Editing a minibinder against an Aha1-like protein

The target is a protein from Anaerolineae bacteria that contains an Activator of Hsp90 ATPase homologue 1/2-like C-terminal domain. Its binding site combines one face of a helix with neighbouring strands and loops, offering a mix of aromatic, acidic and very small residues.

Target sequence: MEKIAVERSIWINASLEQAWGAVTEPEQLNRWYATDYHWDIPRLKTGRNVRFYNKHDDSDAQVARIEVVDPLREFTLRWKPHPQYPVVSLVTSFLLEAESAGTRVTIRESGYEAVADDERQQWLDATGGGYTMSMENLKAHLEEKPLPY

The starting design, an 81-residue minibinder: MKVLKLPKRFLQFFNPHYILLLLRNLGIKVGESVIILVVDVRITITVLGETDDTVEVNVVVRKGDRVEEKKYKIRKRKEKQ

Predicted complex (target, then binder):
Amino acid sequence: MEKIAVERSIWINASLEQAWGAVTEPEQLNRWYATDYHWDIPRLKTGRNVRFYNKHDDSDAQVARIEVVDPLREFTLRWKPHPQYPVVSLVTSFLLEAESAGTRVTIRESGYEAVADDERQQWLDATGGGYTMSMENLKAHLEEKPLPY
Amino acid sequence: MKVLKLPKRFLQFFNPHYILLLLRNLGIKVGESVIILVVDVRITITVLGETDDTVEVNVVVRKGDRVEEKKYKIRKRKEKQ
């Protein structure tokens, strides 16, 4: 089956090192990524778990396993499937590339080929819209501007 | 009225501006609603009114016996003159 993914990218006037910190350090992620959700990354190492949870209700955290840590290039997570969608294992990658005097950051999320045909497009559309806003927040964070979202 | 079934991870994106994007993409008009089903959470968003500059919505979030309701007046972003 062909892999199906959603992908959004943005150019940021910041170094690779600055962008890497922003997408791997929970203290930074928790400032820009999402308003009501927190990341818990006890150890940035392949094979280790990451928790992502609502800061107002931490009883149902979402868990991912770190699949790739390639410093300054790639941070990739595989999310544990939810019981309601047991065959859907989404994979999220933050990809960094030097571009001009700054950094291009891409968020790519794959695994949507496992989503039912009649639900897949709404998952892709909803997620893509969200990641567009997340990428604009990341740029604002790294460029030390107010978050737009 | 439309009904969406979305994964739990969708909840990370939920904020007033994202609500407006969703309503626009789905073509939800004044007086209409969208229902979002995320496992054990039901989110009902109703468009109460719209002006040139704003959209007013009512958002009801139900999880089991807990119900939260809030109205938002959301300023339209990137409106071109």
């Amino acid at each position: 089956m062909e892999k199906i993914a959603v992908e959004r990218s943005i150019w940021i006037n910041a170094s690779l090192e600055q962008a890497w910190g922003a997408v791997t350090e929970p203290e930074q992620l928790n400032r820009w990524y999402a308003t009501d959700y927190h990341w818990d990354i006890p150890r940035l190492k392949t094979g280790r778990n990451v928790r992502f949870y609502n800061k107002h209700d931490d009883s149902d955290a979402q868990v991912a396993r770190i699949e790739v840590v390639d410093p300054l290039r790639e941070f990739t997570l595989r999310w544990k499937p939810h019981p309601q969608y047991p065959v859907v294992s989404l994979v999220t990658s933050f990809l960094l590339e030097a571009e001009s005097a700054g950094t291009r950051v891409t968020i790519r999320e794959s695994g949507y080929e496992a989503v039912a045909d009649d639900e897949r497009q709404q998952w892709l559309d909803a997620t893509g819209g969200g990641y567009t806003m997340s990428m604009e927040n990341l740029k604002a964070h790294l460029e030390e501007k107010p978050l737009p979202y | 009225m439309k009904v969406l079934k979305l994964p739990k991870r969708f909840l990370q994106f939920f904020n007033p501006h994202y609500i407006l994007l969703l309503l626009r993409n789905l073509g939800i008009k004044v007086g209409e609603s969208v229902i979002i089903l995320v496992v054990d959470v039901r989110i009902t968003i109703t468009v109460l009114g719209e002006t040139d500059d704003t959209v007013e919505v009512n958002v009801v979030v139900r999880k089991g016996d807990r119900v939260e309701e809030k109205k938002y007046k959301i300023r339209k972003r990137k409106e071109k003159q």

All structures and binding outcomes here come from computation, and none has been measured. Each round edits the best binder so far, called the reference, and is judged against it.

1. Binder Leu11 rests on target Tyr37. Binder Gln12 contacts target Tyr33, Tyr37 and Phe52, hydrogen bonding to Tyr33, while binder Arg77 forms a salt bridge with target Glu136 and a hydrogen bond to Tyr149. What happens to binding in the p.Leu11Val/p.Gln12Asn/p.Arg77Asp variant? Prediction: It likely goes down sharply. The variant cannot be placed reliably on the target. Shorter side chains may fall short of the aromatic cluster, and aspartate could repel Glu136, but these effects cannot be separated.

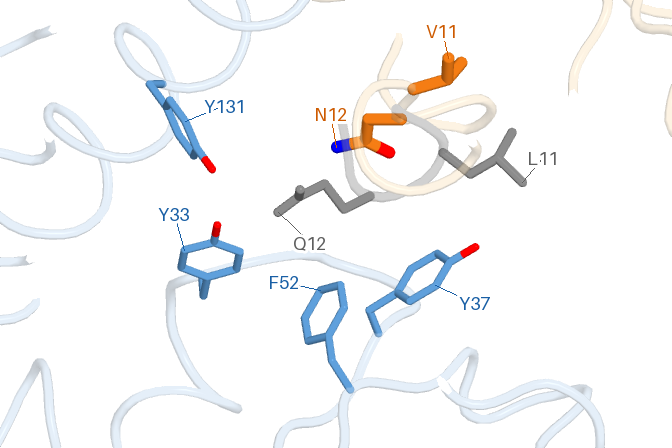
Edits p.Gln12Asn and p.Leu11Val overlaid on the reference pose near target Tyr33, Tyr37 and Phe52, with old side chains gray, new ones orange and target residues blue. These views use one predicted model apiece and draw its polar contacts as dashes; only those that persist from model to model count as bonds in the text.

2. Binder Leu4 touches target Gln122, binder Phe13 lies against target Thr127, Gly130 and Tyr131, and binder His17 meets target Tyr149. Which direction does binding move with p.Leu4Asp/p.Phe13Trp/p.His17Phe? Prediction: Steeply downward. No dependable arrangement of the complex emerges. Tryptophan may be too large for the space over Gly130, although either accompanying edit could also be responsible.

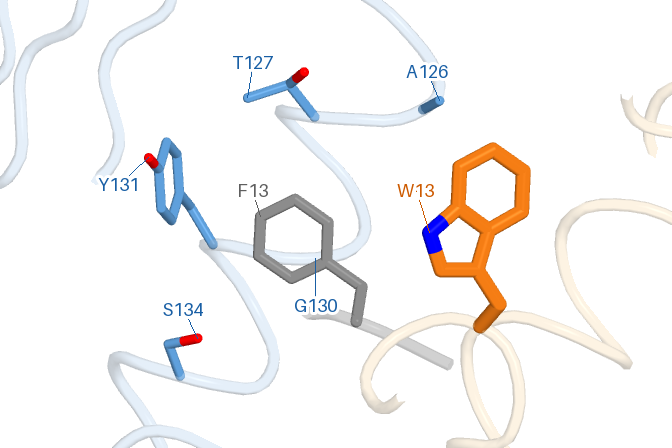
Edit p.Phe13Trp overlaid on the reference pose near target Thr127, Gly130 and Tyr131.

3. Lys8, in the binder's first helix, contacts target Asp60, Gln62 and His82, forming a salt bridge with Asp60. What's the binding outcome of p.Lys8Leu? Prediction: No meaningful shift, so the reference stays. Leucine keeps only the Gln62 contact. The salt bridge seems to add little, perhaps because pairing the charges only just repays the cost of taking them out of water.

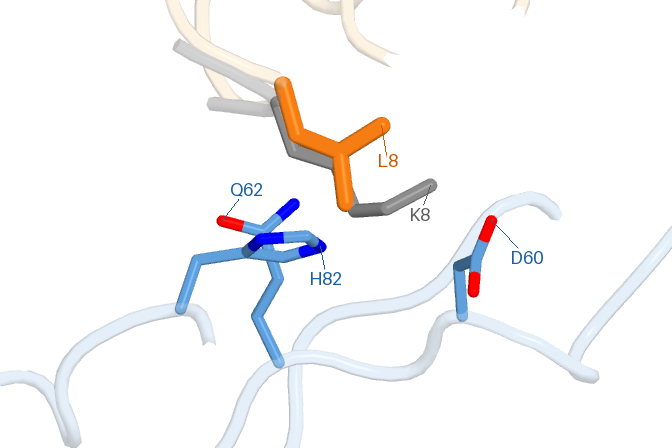
Edit p.Lys8Leu beside target Asp60, Gln62 and His82.

4. Phe10, in the same binder helix, sits against target Ala126. Does the p.Phe10Tyr variant bind less or more avidly than the reference? Prediction: Far less avidly. Tyrosine still touches Ala126, but binder Tyr18 loses its packing there, and binder Asp40 comes close to the similarly charged target Asp60. The extra hydroxyl may fit poorly in a tight, nonpolar space and disturb the surrounding interface.

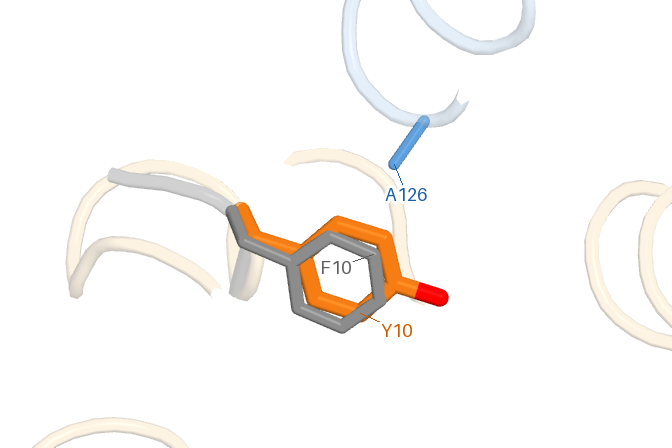
Edit p.Phe10Tyr beside target Ala126.

5. Binder Lys5 pairs with target Glu119 and makes backbone hydrogen bonds to Gln122 and Trp123. Binder Leu21 covers target Gly129 and Met133, and binder Arg77 engages target Glu136 and Tyr149. What would you expect p.Lys5Ile/p.Leu21Arg/p.Arg77Leu to do to binding, if anything? Prediction: Probably weaken it. Ile5 retains only the backbone bond to Trp123, Arg21 loses Met133, and Leu77 has no lasting target contact. Losing two salt bridges and some nonpolar packing plausibly explains the decline, though no single edit can be blamed.

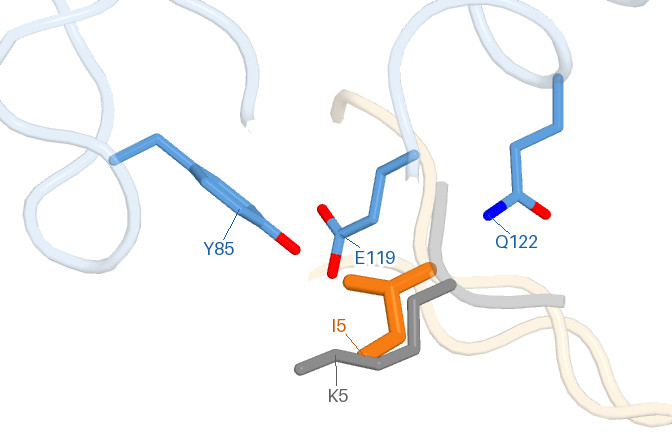
Edit p.Lys5Ile near target Tyr85, Glu119 and Gln122.

6. Leu6, on the binder's first strand, nestles against target Gln122, Trp123 and Ala126. Binder Arg66 has no regular target partner, while binder Arg77 meets target Glu136 and Tyr149. What happens to binding in the p.Leu6Tyr/p.Arg66Leu/p.Arg77Tyr variant? Prediction: It likely drops a long way. Tyr6 keeps the same neighbours, and neither Leu66 nor Tyr77 holds on to the target. Possible causes include crowding at position 6, the lost Arg77 contacts, and removing two positive charges near an acidic surface.

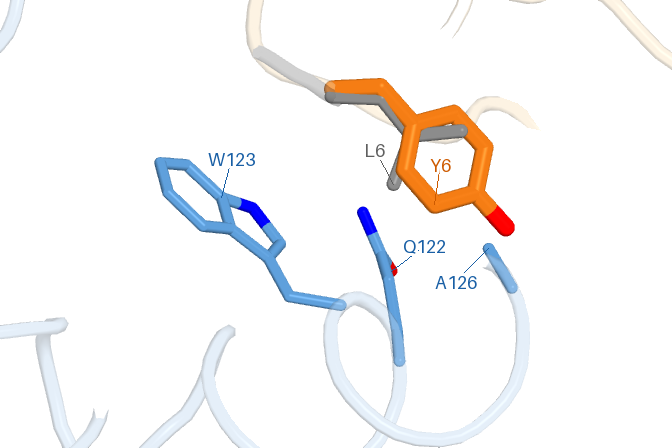
Edit p.Leu6Tyr beside target Gln122, Trp123 and Ala126.

7. Binder Lys8 contacts target Asp60, Gln62 and His82. Leu21, in the binder's second helix, covers target Gly129 and Met133, and binder loop residue Lys80 has no lasting target contact. Which direction does binding move with p.Lys8Leu/p.Leu21Phe/p.Lys80Leu? Prediction: Upward, and all three edits enter the reference. Leu8 keeps its neighbours without the salt bridge, Phe21 lies over Gly129 and Met133, and Leu80 reaches target Tyr149. Because p.Lys8Leu alone is neutral, the gain probably involves one or both of the others. Glycine has no side chain, so it leaves an open patch of helix that may suit a flat ring.

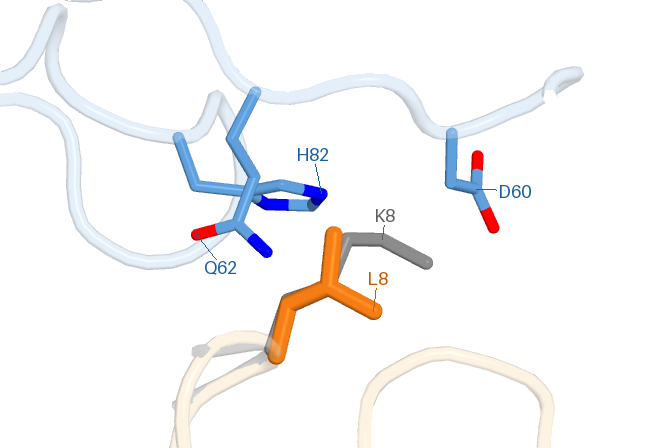
Edit p.Lys8Leu with target Asp60, Gln62 and His82.

8. Binder Pro7 leans on target Trp123, binder Leu11 now just grazes target Tyr37, and binder Phe13 covers target Thr127, Gly130 and Tyr131. What's the binding outcome of p.Pro7Arg/p.Leu11Phe/p.Phe13Trp? Prediction: A large reduction. The binder's placement is too uncertain to read contacts from. This echoes round 2 and casts suspicion on the shared tryptophan, but losing proline's rigidity or enlarging position 11 could matter too.

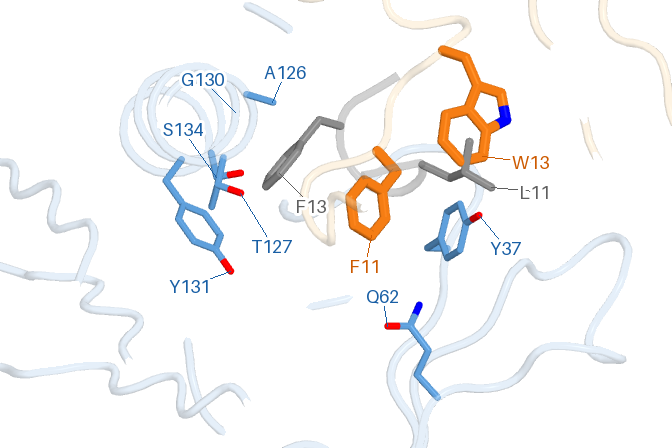
Edits p.Phe13Trp and p.Leu11Phe overlaid on the reference pose near target Tyr37, Thr127, Gly130 and Tyr131.

9. Phe14 sits in the loop between the binder's helices, with no consistent target contact. Does the p.Phe14Asn variant bind less or more avidly than the reference? Prediction: Much less avidly. Asn14 hydrogen bonds to target Asp36, but the binder shifts. Despite some new packing elsewhere, binder Gln12 loses its hydrogen bond to target Tyr33, and binder Leu6 leaves target Gln122. Phenylalanine may support the binder's own shape, holding other residues in position.

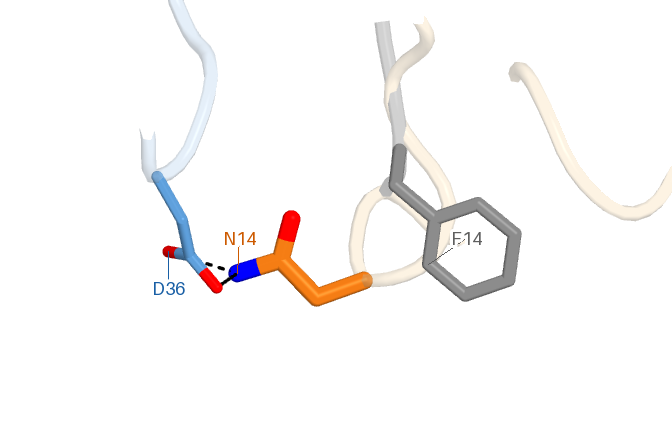
Edit p.Phe14Asn near target Asp36, with the old binder overlaid on the new pose.

10. Binder Phe10 still rests on target Ala126. What would you expect p.Phe10Val to do to binding, if anything? Prediction: Probably strengthen it, and this variant becomes the reference. Val10 only brushes target Ala126 and Thr127, while binder Leu22 gains contact with Ala126 and binder Leu8 leaves target Asp60. Together with round 4, this suggests that space is limited here: a smaller side chain may let the binder's second helix settle against the target.

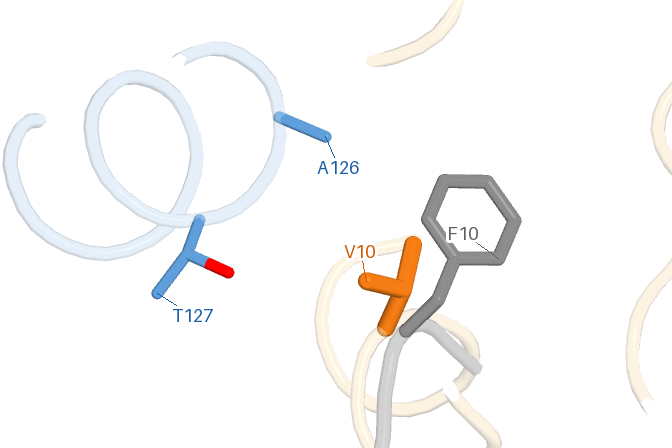
Edit p.Phe10Val beside target Ala126 and Thr127.

11. With Val10 in place, binder Phe14 still has no regular target partner. What happens to binding in the p.Phe14Asn variant on this background? Prediction: It likely goes down sharply. The hydrogen bond to target Asp36 returns, and binder Arg9 gains one to target Gln62, but binder Leu11 and Gln12 both lose target Tyr37. New polar contacts apparently cannot make up for disturbing the first helix.

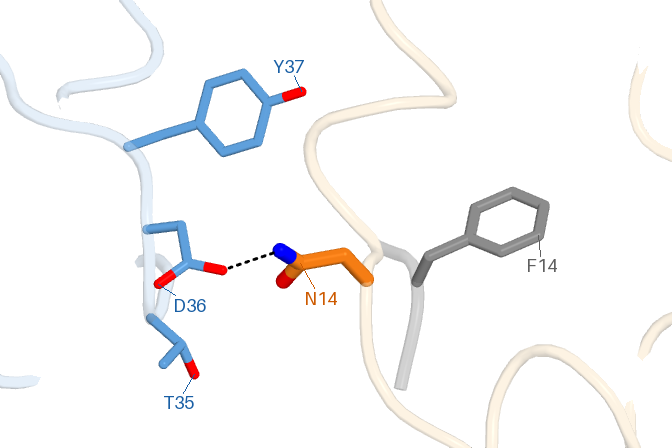
Edit p.Phe14Asn near target Thr35, Asp36 and Tyr37.

12. Glu79, in the binder's tail, makes no persistent contact with the target. Which direction does binding move with p.Glu79Asn? Prediction: Nowhere; it stays about flat, and the edit is not kept. Asn79 just skims target Glu136. Removing a negative charge near a glutamate could help in principle, but this encounter is probably too glancing to count.

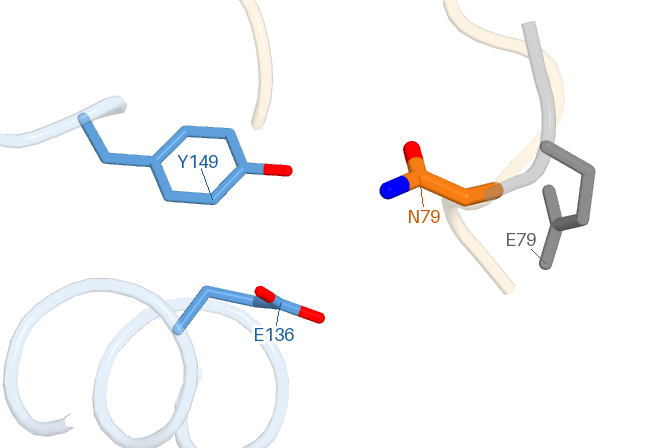
Edit p.Glu79Asn near target Glu136 and Tyr149.

13. Next door, binder Lys78 also lacks a stable target contact. What's the binding outcome of p.Lys78Glu? Prediction: No meaningful shift, leaving the reference unchanged. Glu78 finds no partner either, which probably explains why even a charge reversal is tolerated.

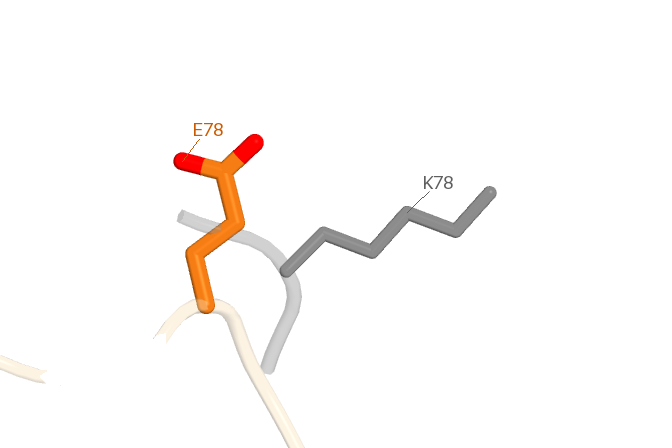
Edit p.Lys78Glu, with no target residue close enough to draw.

14. Tyr18, in the binder's second helix, lies across target Gly129, Gly130 and Met133 and hydrogen bonds to the backbone of target Ala126. Does the p.Tyr18Leu variant bind less or more avidly than the reference? Prediction: Far less avidly. Leucine keeps Gly129 and Met133 but loses Gly130 and the hydrogen bond, and binder Phe21 slips off Met133. Tyrosine seems to do two jobs that leucine cannot, covering the glycines with a ring and anchoring that ring through its hydroxyl.

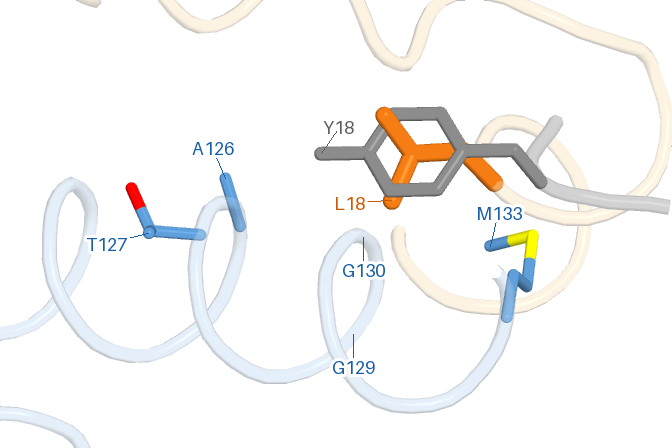
Edit p.Tyr18Leu beside target Ala126, Gly129, Gly130 and Met133.

15. Binder Phe13 fits against target Thr127, Gly130 and Tyr131. What would you expect p.Phe13Glu to do to binding, if anything? Prediction: Probably weaken it. Glu13 keeps Gly130 and hydrogen bonds to target Tyr33, but gives up Thr127 and Tyr131. Binder Arg9 picks up those two, while binder Lys5 and Leu6 lose their hold on target Trp123. A charged group is likely a poor substitute for a ring on this largely nonpolar patch.

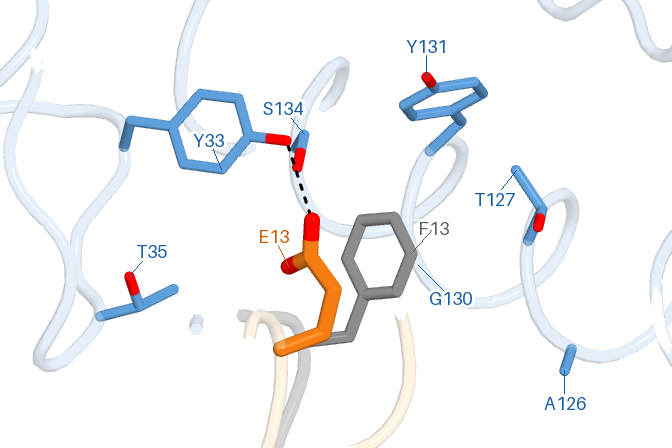
Edit p.Phe13Glu near target Tyr33, Thr127, Gly130 and Tyr131.

16. Ile36, on the binder's second strand, has no sustained target contact. What happens to binding in the p.Ile36Leu variant? Prediction: It likely stays put, and so does the reference. Leu36 also stays off the target. Binder Lys5 gains a backbone hydrogen bond to target Gln122, and binder Tyr18 loses target Gly129. Exchanging similar nonpolar side chains probably leaves the fold much as it is.

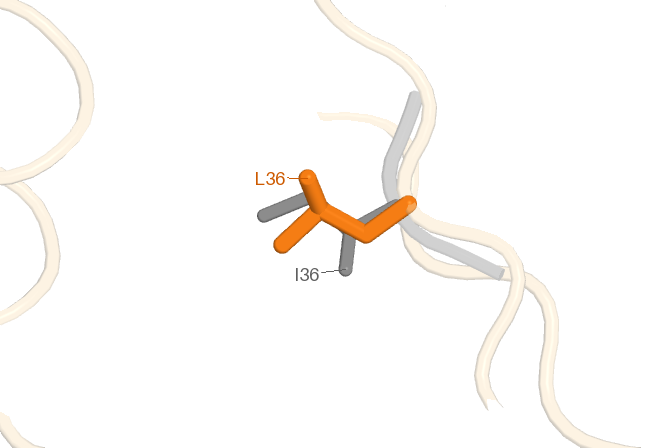
Edit p.Ile36Leu, with no target residue near enough to show.

17. Binder Asn15 lightly touches target Met133 and Tyr149, and binder Tyr18 covers the target's glycine patch while bonding to Ala126. Binder Val34, on a strand, has no regular target partner. Which direction does binding move with p.Asn15Leu/p.Tyr18Leu/p.Val34Leu? Prediction: Steeply downward. Neither Leu15 nor Leu34 engages the target, and Leu18 only grazes Ala126 and Met133, although binder Phe14 now reaches target Ala34 and Thr35. Round 14 suggests that losing the tyrosine is enough to explain this, so the other edits remain hard to judge.

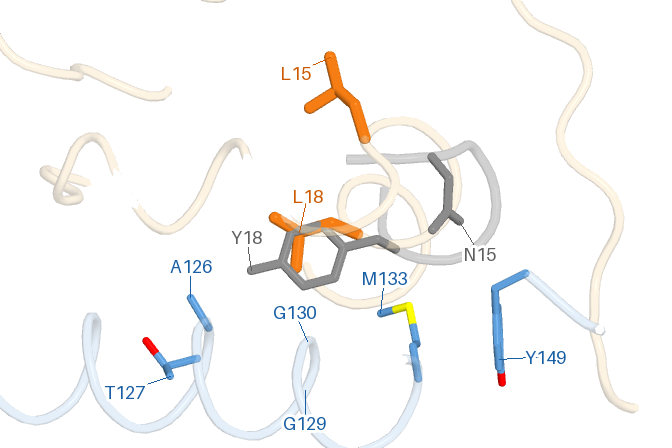
Edits p.Tyr18Leu and p.Asn15Leu near target Ala126, Gly129, Gly130, Met133 and Tyr149.

18. Binder Phe14 and Arg66 have no lasting target contacts, and binder Asn25, on the second helix, just reaches target Asp125. What's the binding outcome of p.Phe14Asn/p.Asn25Lys/p.Arg66Lys? Prediction: A reduction. Lys25 forms a salt bridge with Asp125, Lys66 forms one with target Asp57, and Asn14 hydrogen bonds to target Thr35 and Asp36. However, binder Gln12 loses target Tyr37, and binder Arg9 loses its hydrogen bond to target Tyr131. The decline is milder than with p.Phe14Asn alone, so the lysines may partly compensate.

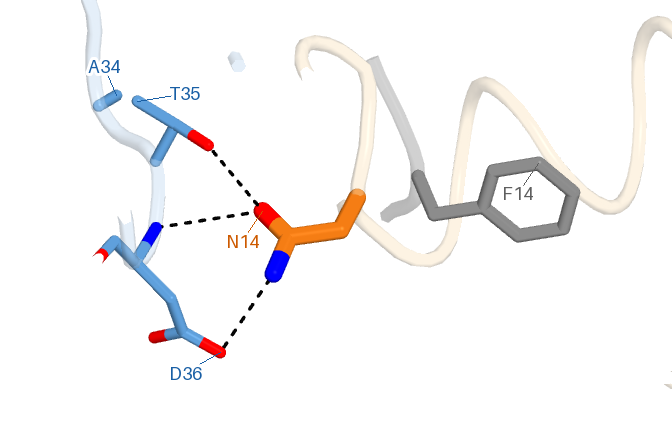
Edit p.Phe14Asn near target Ala34, Thr35 and Asp36.

The best design is the reference from round 10, carrying p.Lys8Leu/p.Phe10Val/p.Leu21Phe/p.Lys80Leu. It is predicted to bind better than the starting design, and its interface is modelled with confidence.

Final sequence: MKVLKLPLRVLQFFNPHYILFLLRNLGIKVGESVIILVVDVRITITVLGETDDTVEVNVVVRKGDRVEEKKYKIRKRKELQ

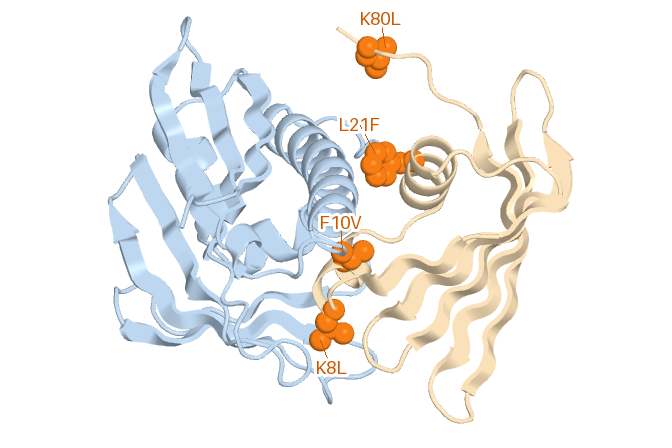
The whole final complex, with the target pale blue, the binder pale orange and side chains that differ from the start as orange spheres.

The predictions favor a binder that lays aromatic rings over the target helix around Gly129, Gly130 and Met133. Binder Phe13 and Tyr18 have the clearest support, since replacing either alone lowers predicted binding. Binder Phe21 fits the pattern but arrives with other edits, including Leu80, whose contact with target Tyr149 does not persist in the final model. Close by, the predictions prefer a small nonpolar valine at binder position 10 and phenylalanine at 14, though neither makes much direct contact.

Around this centre, the favored design keeps nonpolar binder Leu6 and Pro7 on target Trp123, and binder Leu11 and Gln12 on target Tyr37, with Gln12 also bonding to Tyr33. Positive binder residues Lys5, Arg9 and Lys63 meet target Glu119, Glu109 and Asp57/Asp60 respectively, and binder Arg77 rests on target Tyr149. None of these is tested alone, whereas the charge at binder position 8 appears dispensable.

The predictions argue against tyrosine at binder position 10, glutamate at 13, asparagine at 14 and leucine at 18. Less certainly, they discourage tryptophan at 13 and replacing Arg77. Overall, they favor preserving close packing over adding hydrogen bonds or salt bridges at its expense.